# Side-chain swaps in a minibinder against a TetR-type protein

The target is an HTH tetR-type domain-containing protein from unclassified Bacteroidota.

Target sequence: MENEKSNILNRVCSLYNNFGIKSITMDDVSRELGISKKTLYEHFKDKDDLVSQVFEFERKNVLKNLCEAVSSAQNAIHELFLINKYFSDKIKNFNPNVDFDLKKYHYKVYEKHKAKVIENMYSYILANLNKGIKEKLYRNDFNPEFIARLHVSRIISIQHSGVFTREELLEKSTHRELIIYHVRGIATKEGIKVLEKELKNE

Starting binder sequence: GMSLDEKIERLEELLLSGKTKEDTSEVMDILFELDEEELKEVYKILAKRLAGNPEAKKRMRTAFSFVFPPPEDDEDDE

Structure prediction before any mutation:
């Protein structure tokens, strides 16, 4: 049943966020959710399958929330700031043990999830670039596919470079600076006016 | 579930009326069920059907942007 499965996935996502993945067995899930092991195994083959479906569920929820969050975007630049606001609020509750456990103990799930997240980021960043070019807020003198890949690369590697402290990576200003740098590199004269209006309103 | 044609009809209905968070969520759920070739086909069909409704077309472009970058939009805008 989709509602039952979605409820289980949502509740397991909360357990993982609180305790990490490795420490939570299928027995723990059954006990914490108040469902039989029979019911749990009717939906999920094993722990790897449960983990895989939890991350797929969360990825889809993030995309739904982003789609809703950007519904009020007035232009391509405003859209980037709405996306950034969503993730800035979300990162405050992130448990780093979740990433560690996924990578170490569920590596195939980690690789598949990371690849899908990268594909989604590339997609909406490229769509944003095309939108801004059409709105004449971004210049048309660059390769949008290249710049989308460059921006995705910067988002991913800022976490892994070792150049930033953990405290800095959690600051809202860090991701904000990345967006400002990106937009200033591609904006028209009109785009710069729009960017500066967004910065004044923050 | 729904056939591809039924999904297209439901997507059109949601995008034309689509002002709620629940409508956005259902649009995205349908898109998540489509493979890359189906997404391309559905995008082209909806772009033509929604050509007279700029707000619905904007909602369509926004939703699709999260699942794949659609091919060039010039056909839809001209």
């Amino acid at each position: 049943m989709e509602n039952e499965k979605s409820n289980i996935l949502n509740r397991v996502c909360s357990l993982y966020n609180n305790f990490g993945i490795k420490s939570i067995t299928m027995d723990d899930v059954s006990r914490e959710l108040g469902i039989s092991k029979k019911t749990l195994y009717e939906h999920f083959k094993d722990k790897d399958d449960l983990v895989s479906q939890v991350f797929e569920f969360e990825r889809k929820n993030v995309l739904k929330n982003l789609c809703e969050a950007v519904s009020s975007a007035q232009n391509a630049i405003h859209e980037l700031f709405l996306i950034n606001k969503y993730f800035s609020d979300k990162i405050k509750n992130f448990n780093p043990n979740v990433d560690f456990d996924l990578k170490k103990y569920h590596y195939k799930v980690y690789e598949k999830h990371k690849a899908k997240v990268i594909e989604n980021m590339y997609s909406y960043i490229l769509a944003n670039l095309n939108k801004g070019i059409k709105e004449k807020l971004y210049r048309n003198d660059f390769n949008p596919e290249f710049i989308a890949r460059l921006h995705v690369s910067r988002i991913i590697s800022i976490q892994h470079s070792g150049v930033f402290t953990r405290e800095e990576l959690l600051e809202k200003s860090t991701h904000r600076e990345l967006i400002i740098y990106h937009v200033r590199g591609i904006a028209t004269k009109e785009g710069i006016k729009v960017l500066e209006k967004e910065l004044k309103n923050e | 579930g729904m056939s591809l044609d039924e999904k297209i009809e439901r997507l059109e209905e949601l995008l034309l009326s689509g002002k709620t968070k629940e409508d956005t969520s259902e649009v995205m759920d349908i898109l998540f069920e489509l493979d890359e070739e189906e997404l391309k086909e559905v995008y082209k069909i909806l772009a033509k059907r929604l050509a007279g409704n700029p707000e619905a077309k904007k909602r369509m472009r926004t939703a699709f942007s999260f699942v794949f970058p659609p091919p060039e939009d010039d056909e839809d805008d001209e």

All structures and binding effects described here are computed, and none has been measured.

## Helix 2 of the binder

The first candidate carries T24I, and predicted binding is improved. The binder's threonine rests against target C67, whereas isoleucine reaches both C67 and E68. Trading a hydroxyl for more hydrocarbon probably helps cover this patch. Elsewhere, binder S65 and P70 gain contact with target Y124 and L126, respectively, while two hydrogen bonds to target S123 disappear. This candidate becomes the current lead.

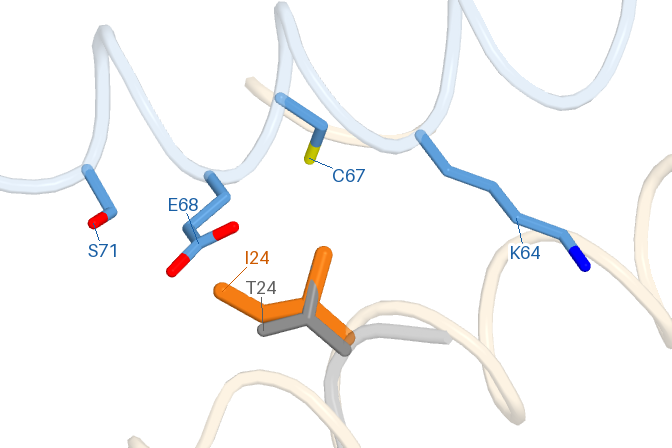
T24I near target K64, C67, E68 and S71, with the old side chain gray, the new one orange and target residues blue. Throughout, dashed lines are the polar contacts of just the one model drawn; only those that persist from model to model count as bonds in the text.

Next, F32I reduces predicted binding. The binder's phenylalanine spans target K60, L63 and K64, but isoleucine misses K64, which also loses its hydrogen bond from binder S25. Lysines have long nonpolar stems, and a broad ring seems to cover them better than a short, branched side chain. F32 stays.

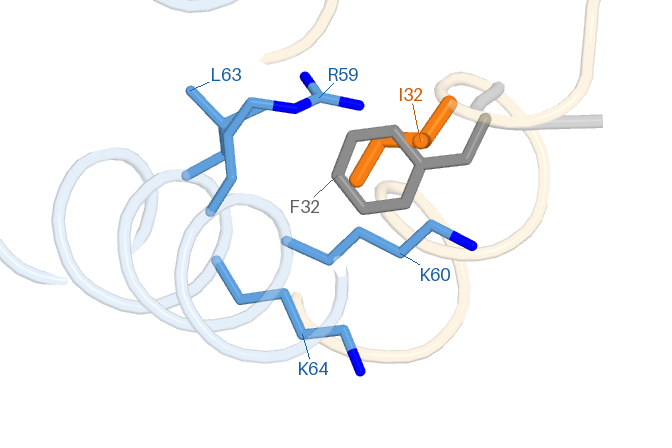
F32I beside target R59, K60, L63 and K64.

## Helix 4 and the loop that follows it

With P69V, in the binder's loop, predicted binding is essentially unchanged. Proline touches target Y122; valine adds S123 and L126 and hydrogen-bonds to S123 through its backbone. However, neighbouring P70 loses its hold on target L126 and A127, so gains and losses may cancel. The current lead keeps P69.

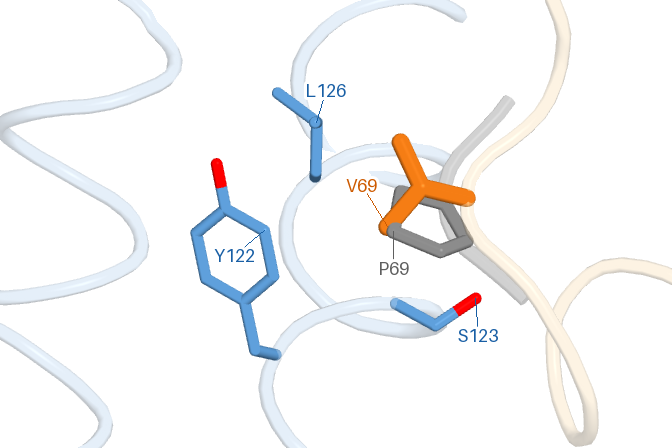
P69V with target Y122, S123 and L126.

Predicted binding is reduced by S65V, in helix 4. The binder's serine nestles against target Y124, and their backbones share a hydrogen bond. Valine keeps that bond and adds one to target S123, but leans on A127 instead of Y124, while binder P69 leaves target Y122. A branched side chain may be too bulky for so close an approach, and the swap is dropped.

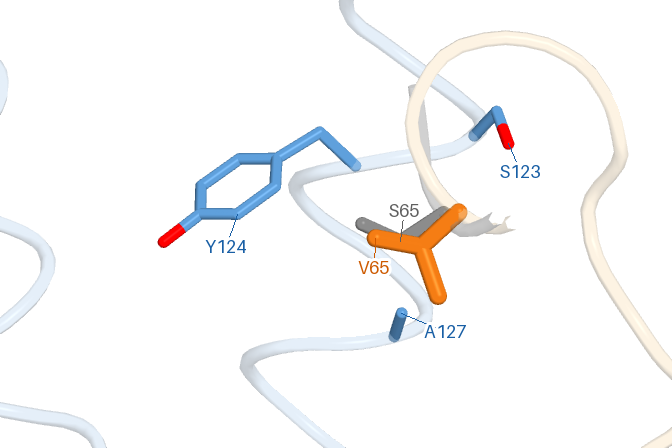
S65V among target S123, Y124 and A127.

The swap V67A lowers predicted binding. The binder's valine only grazes target N120 and S123, and alanine makes no lasting contact. The neighbours are affected too: binder F66 loses its backbone hydrogen bond to target N120, and P69 loses Y122. Valine may help position this stretch of the binder, and it is retained.

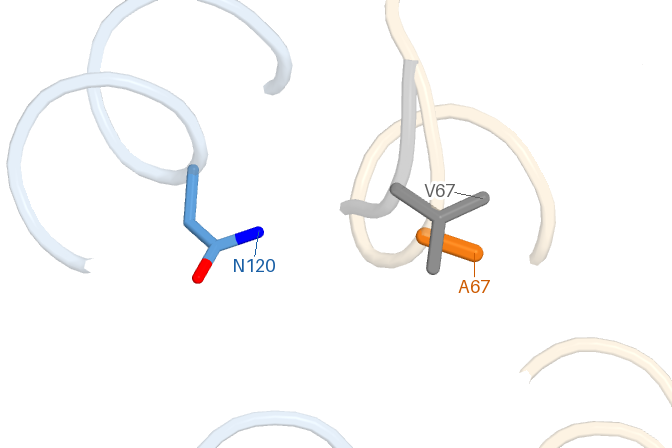
V67A near target N120.

For F66I, predicted binding is reduced. The binder's phenylalanine sits in a largely hydrophobic pocket of target L63, L66, C67, V70 and Y124, with its backbone bonded to N120. Isoleucine retains only L63, L66 and C67, and binder S65 loses both its packing and its hydrogen bond with Y124. Hydrophobicity alone appears insufficient without the ring's reach, so F66 remains.

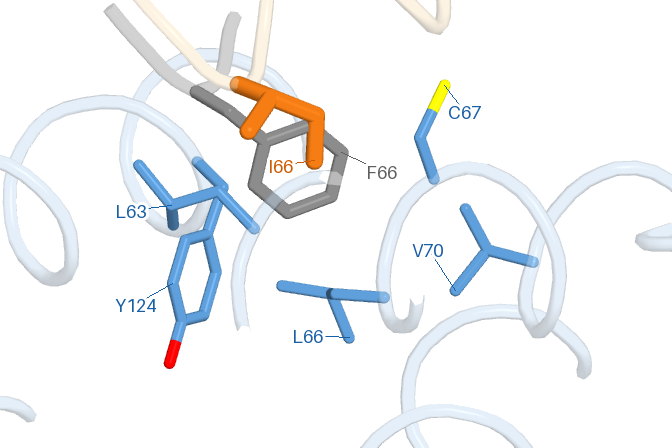
F66I with target L63, L66, C67, V70 and Y124.

## The binder's tail and the adjoining surface

Swapping in E75F leaves predicted binding about the same. The binder's glutamate hydrogen-bonds through its backbone to target K134, whereas phenylalanine gives up that bond and lies against N130. One modest contact seems to replace another, and the swap is not carried forward.

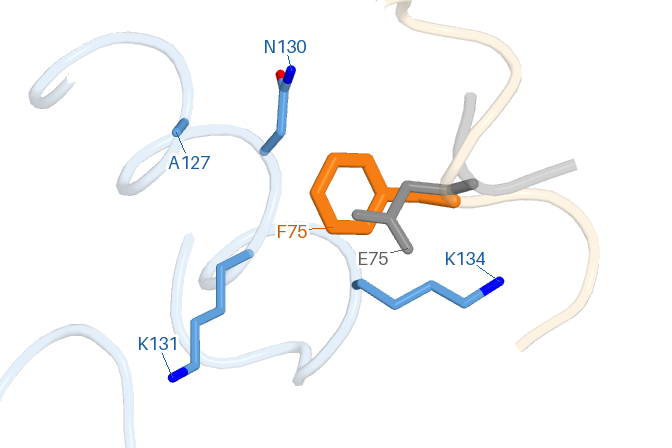
E75F near target A127, N130, K131 and K134.

A candidate combining T62I, F68Q and E75Y shows improved predicted binding. In helix 4, threonine barely reaches target C67 and V70, while isoleucine settles against C67. Position 68 only brushes target S123, whether as phenylalanine or glutamine. Y75 replaces the backbone bond to target K134 with packing across N130, K131 and K134, and binder E78 now bonds to K134 through its own backbone.

Extra nonpolar cover on C67 and a ring with a polar tip among the lysines are both plausible benefits, but no single swap can be credited. All three enter the current lead.

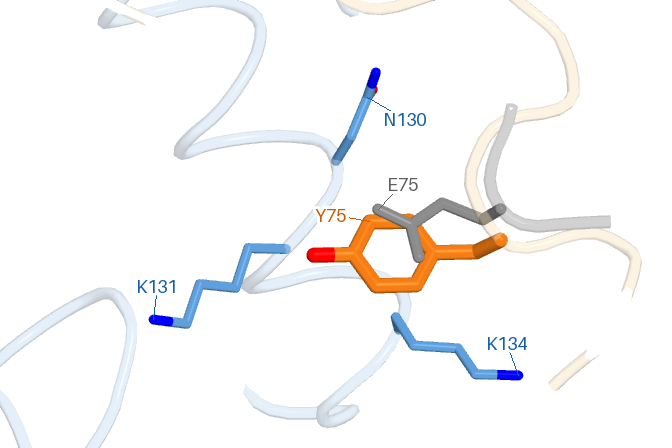
E75Y against target N130, K131 and K134.

When F32Y, Q68N and P70A are made together, predicted binding is sharply reduced. Binder Y32 hydrogen-bonds to the backbone of target K60 and keeps packing on K60 and L63, but loses K64. N68, like glutamine, hardly meets target S123. A70 gives up proline's contacts with target L126 and A127, and binder E78 loses its bond to K134. The new hydrogen bond apparently cannot offset the lost packing, though each swap's share is unknown. None is kept.

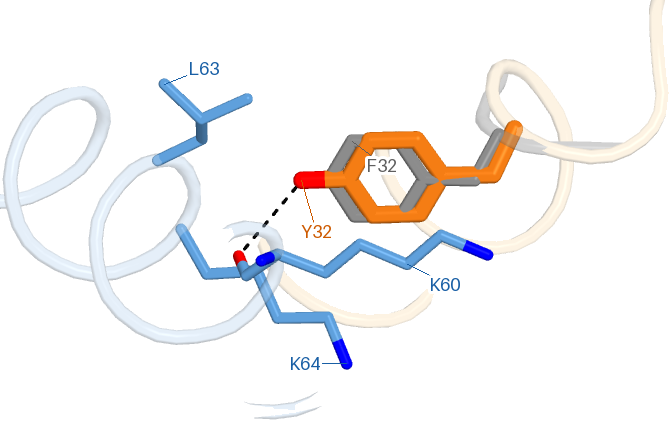
F32Y beside target K60, L63 and K64.

## Helices 2 and 4

Predicted binding falls with V67M. The binder's valine skims target N120 and S123, and methionine only S123. Farther away, binder M28 gains target L63 and E78 loses its bond to K134. These shifts do not clearly explain the result. With both a smaller and a longer side chain disfavored, valine's compact shape may matter, and it stays.

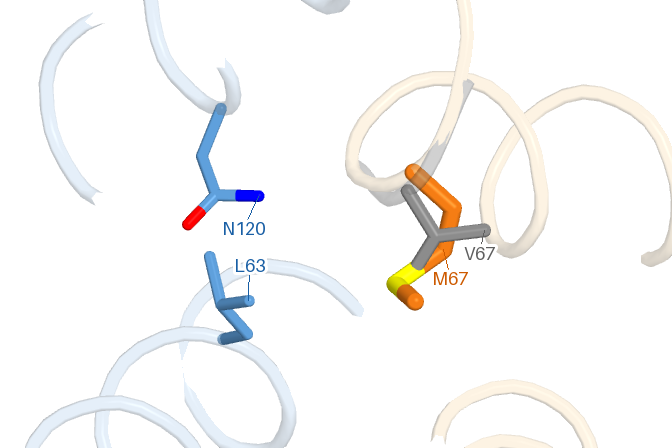
V67M near target L63 and N120.

Together, K21M, I24M and I62E greatly reduce predicted binding. In the current lead, binder K21 forms a salt bridge with target E68, I24 covers C67 and E68, and I62 touches C67. The candidate adopts a different pose, with M21 on target L63, S123 and Y124, M24 on E119, and E62 packed against and hydrogen-bonded to Y122.

Removing a salt bridge while placing a charge at a nonpolar contact could destabilize the original arrangement, although the three effects cannot be separated. The current lead stands.

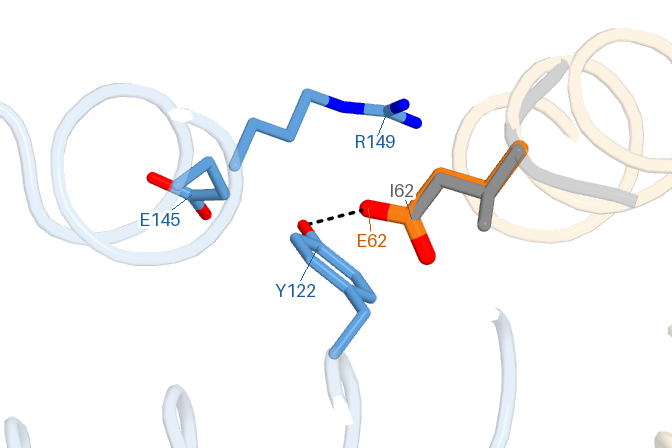
I62E with target Y122, E145 and R149, the old binder superimposed on the new pose.

## Loop position 70 and the helical contacts

With P70I, predicted binding is reduced. The binder's proline lies against target L126 and A127, but isoleucine barely meets A127. Binder Y75 also trades its packing on target K134 for a backbone hydrogen bond. Proline's ring restricts the backbone and may hold the loop against the target, something extra hydrocarbon cannot do. The swap is set aside.

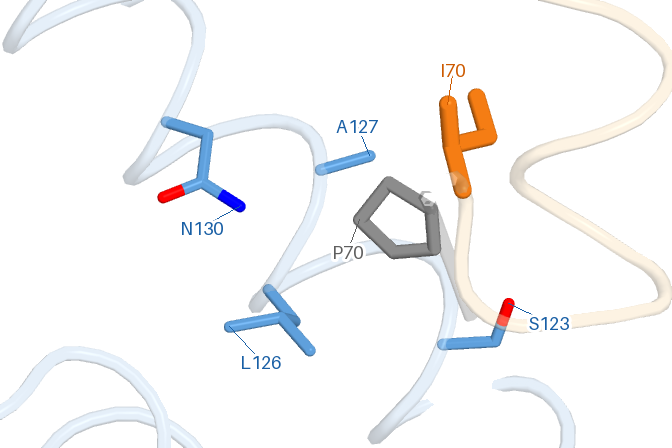
P70I near target S123, L126, A127 and N130.

Trying P70V gives reduced predicted binding as well. Valine loses target L126 and A127 and only grazes N130, while binder E78 no longer bonds to K134. Since valine is close to proline in size, this supports the inference that shape and rigidity count here. P70 is kept.

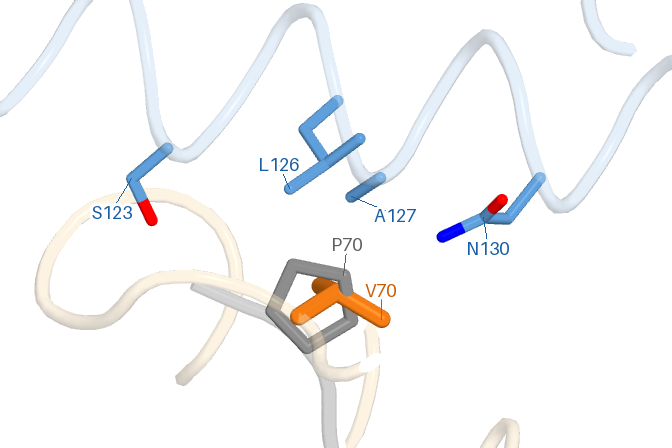
P70V near target S123, L126, A127 and N130.

The combination of M28E, F66Y and P70F reduces predicted binding severely. In the current lead, binder M28 covers target K64 and C67, F66 fills the hydrophobic pocket, and P70 rests on L126 and A127. The candidate yields no reliable pose, so its contacts cannot be described. A charge or hydroxyl at a nonpolar contact could be costly, as could losing the proline. All three swaps are discarded.

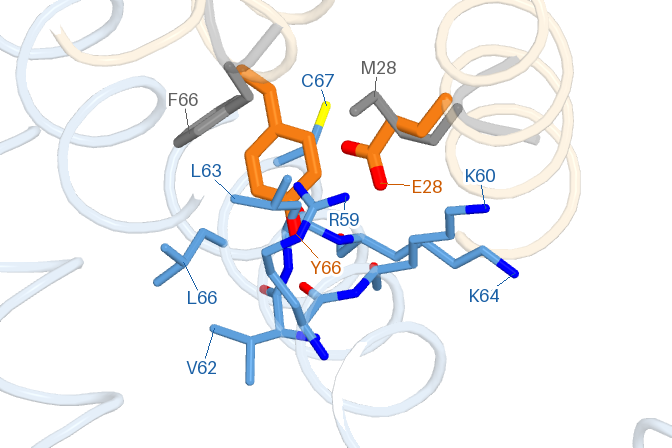
F66Y and M28E superimposed on the earlier design's pose, with target R59, K60, V62, L63, K64, L66 and C67.

For D29E, F66N and P70N together, predicted binding is greatly reduced. The model cannot place this candidate with confidence, so it is unknown whether the longer E29 preserves D29's salt bridge to target K64. Small, polar asparagine seems a poor substitute for either the pocket-filling F66 or the rigid P70, but the swaps are not isolated here. The current lead is retained.

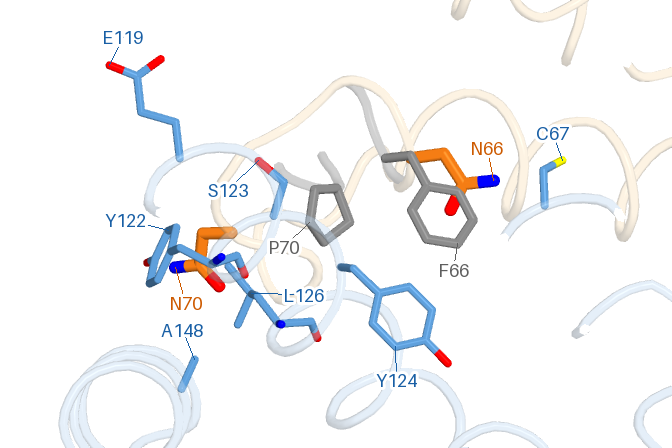
F66N and P70N superimposed on the earlier design's pose, with target C67, E119, Y122, S123, Y124, L126 and A148.

## What the target wants from a binder

The best design carries T24I, T62I, F68Q and E75Y. Its predicted binding is improved over the start, and its interface is modelled with confidence.

Final binder sequence: GMSLDEKIERLEELLLSGKTKEDISEVMDILFELDEEELKEVYKILAKRLAGNPEAKKRMRIAFSFVQPPPEDDYDDE

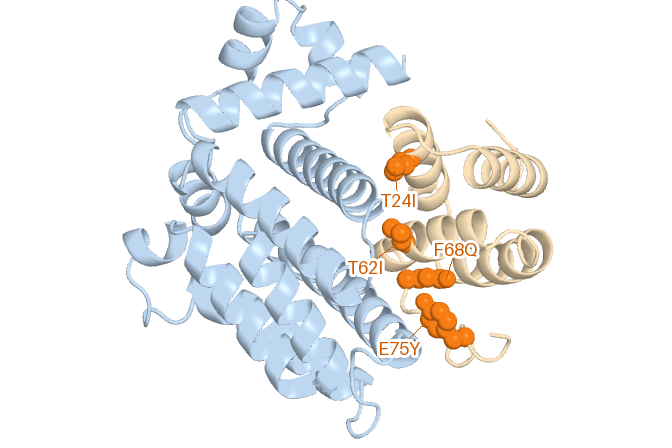
The whole final complex, with the target pale blue, the binder pale orange and side chains that differ from the start as orange spheres.

The predictions favor phenylalanine at two binder positions: 66, in the pocket bounded by target L63, L66, C67, V70 and Y124, and 32, across target K60, L63 and K64. Binder I24, M28 and I62 add nonpolar cover around target C67, though only I24 is supported by a single swap. Beside this core, binder K21 pairs with target E68, and binder S25 and D29 engage target K64.

Along helix 4 and the loop, the predictions favor a small serine at binder position 65 against target Y124, valine at 67, and proline at 70 against target L126 and A127. Position 69 tolerates proline or valine. Tyrosine at 75 covers target N130, K131 and K134, although its own contribution is untested.

The predictions argue against shrinking either phenylalanine, replacing P70 and, less certainly, putting polar or charged groups into the nonpolar core. Extra backbone hydrogen bonds to target S123 are a poor guide, since they appear in several candidates with reduced predicted binding.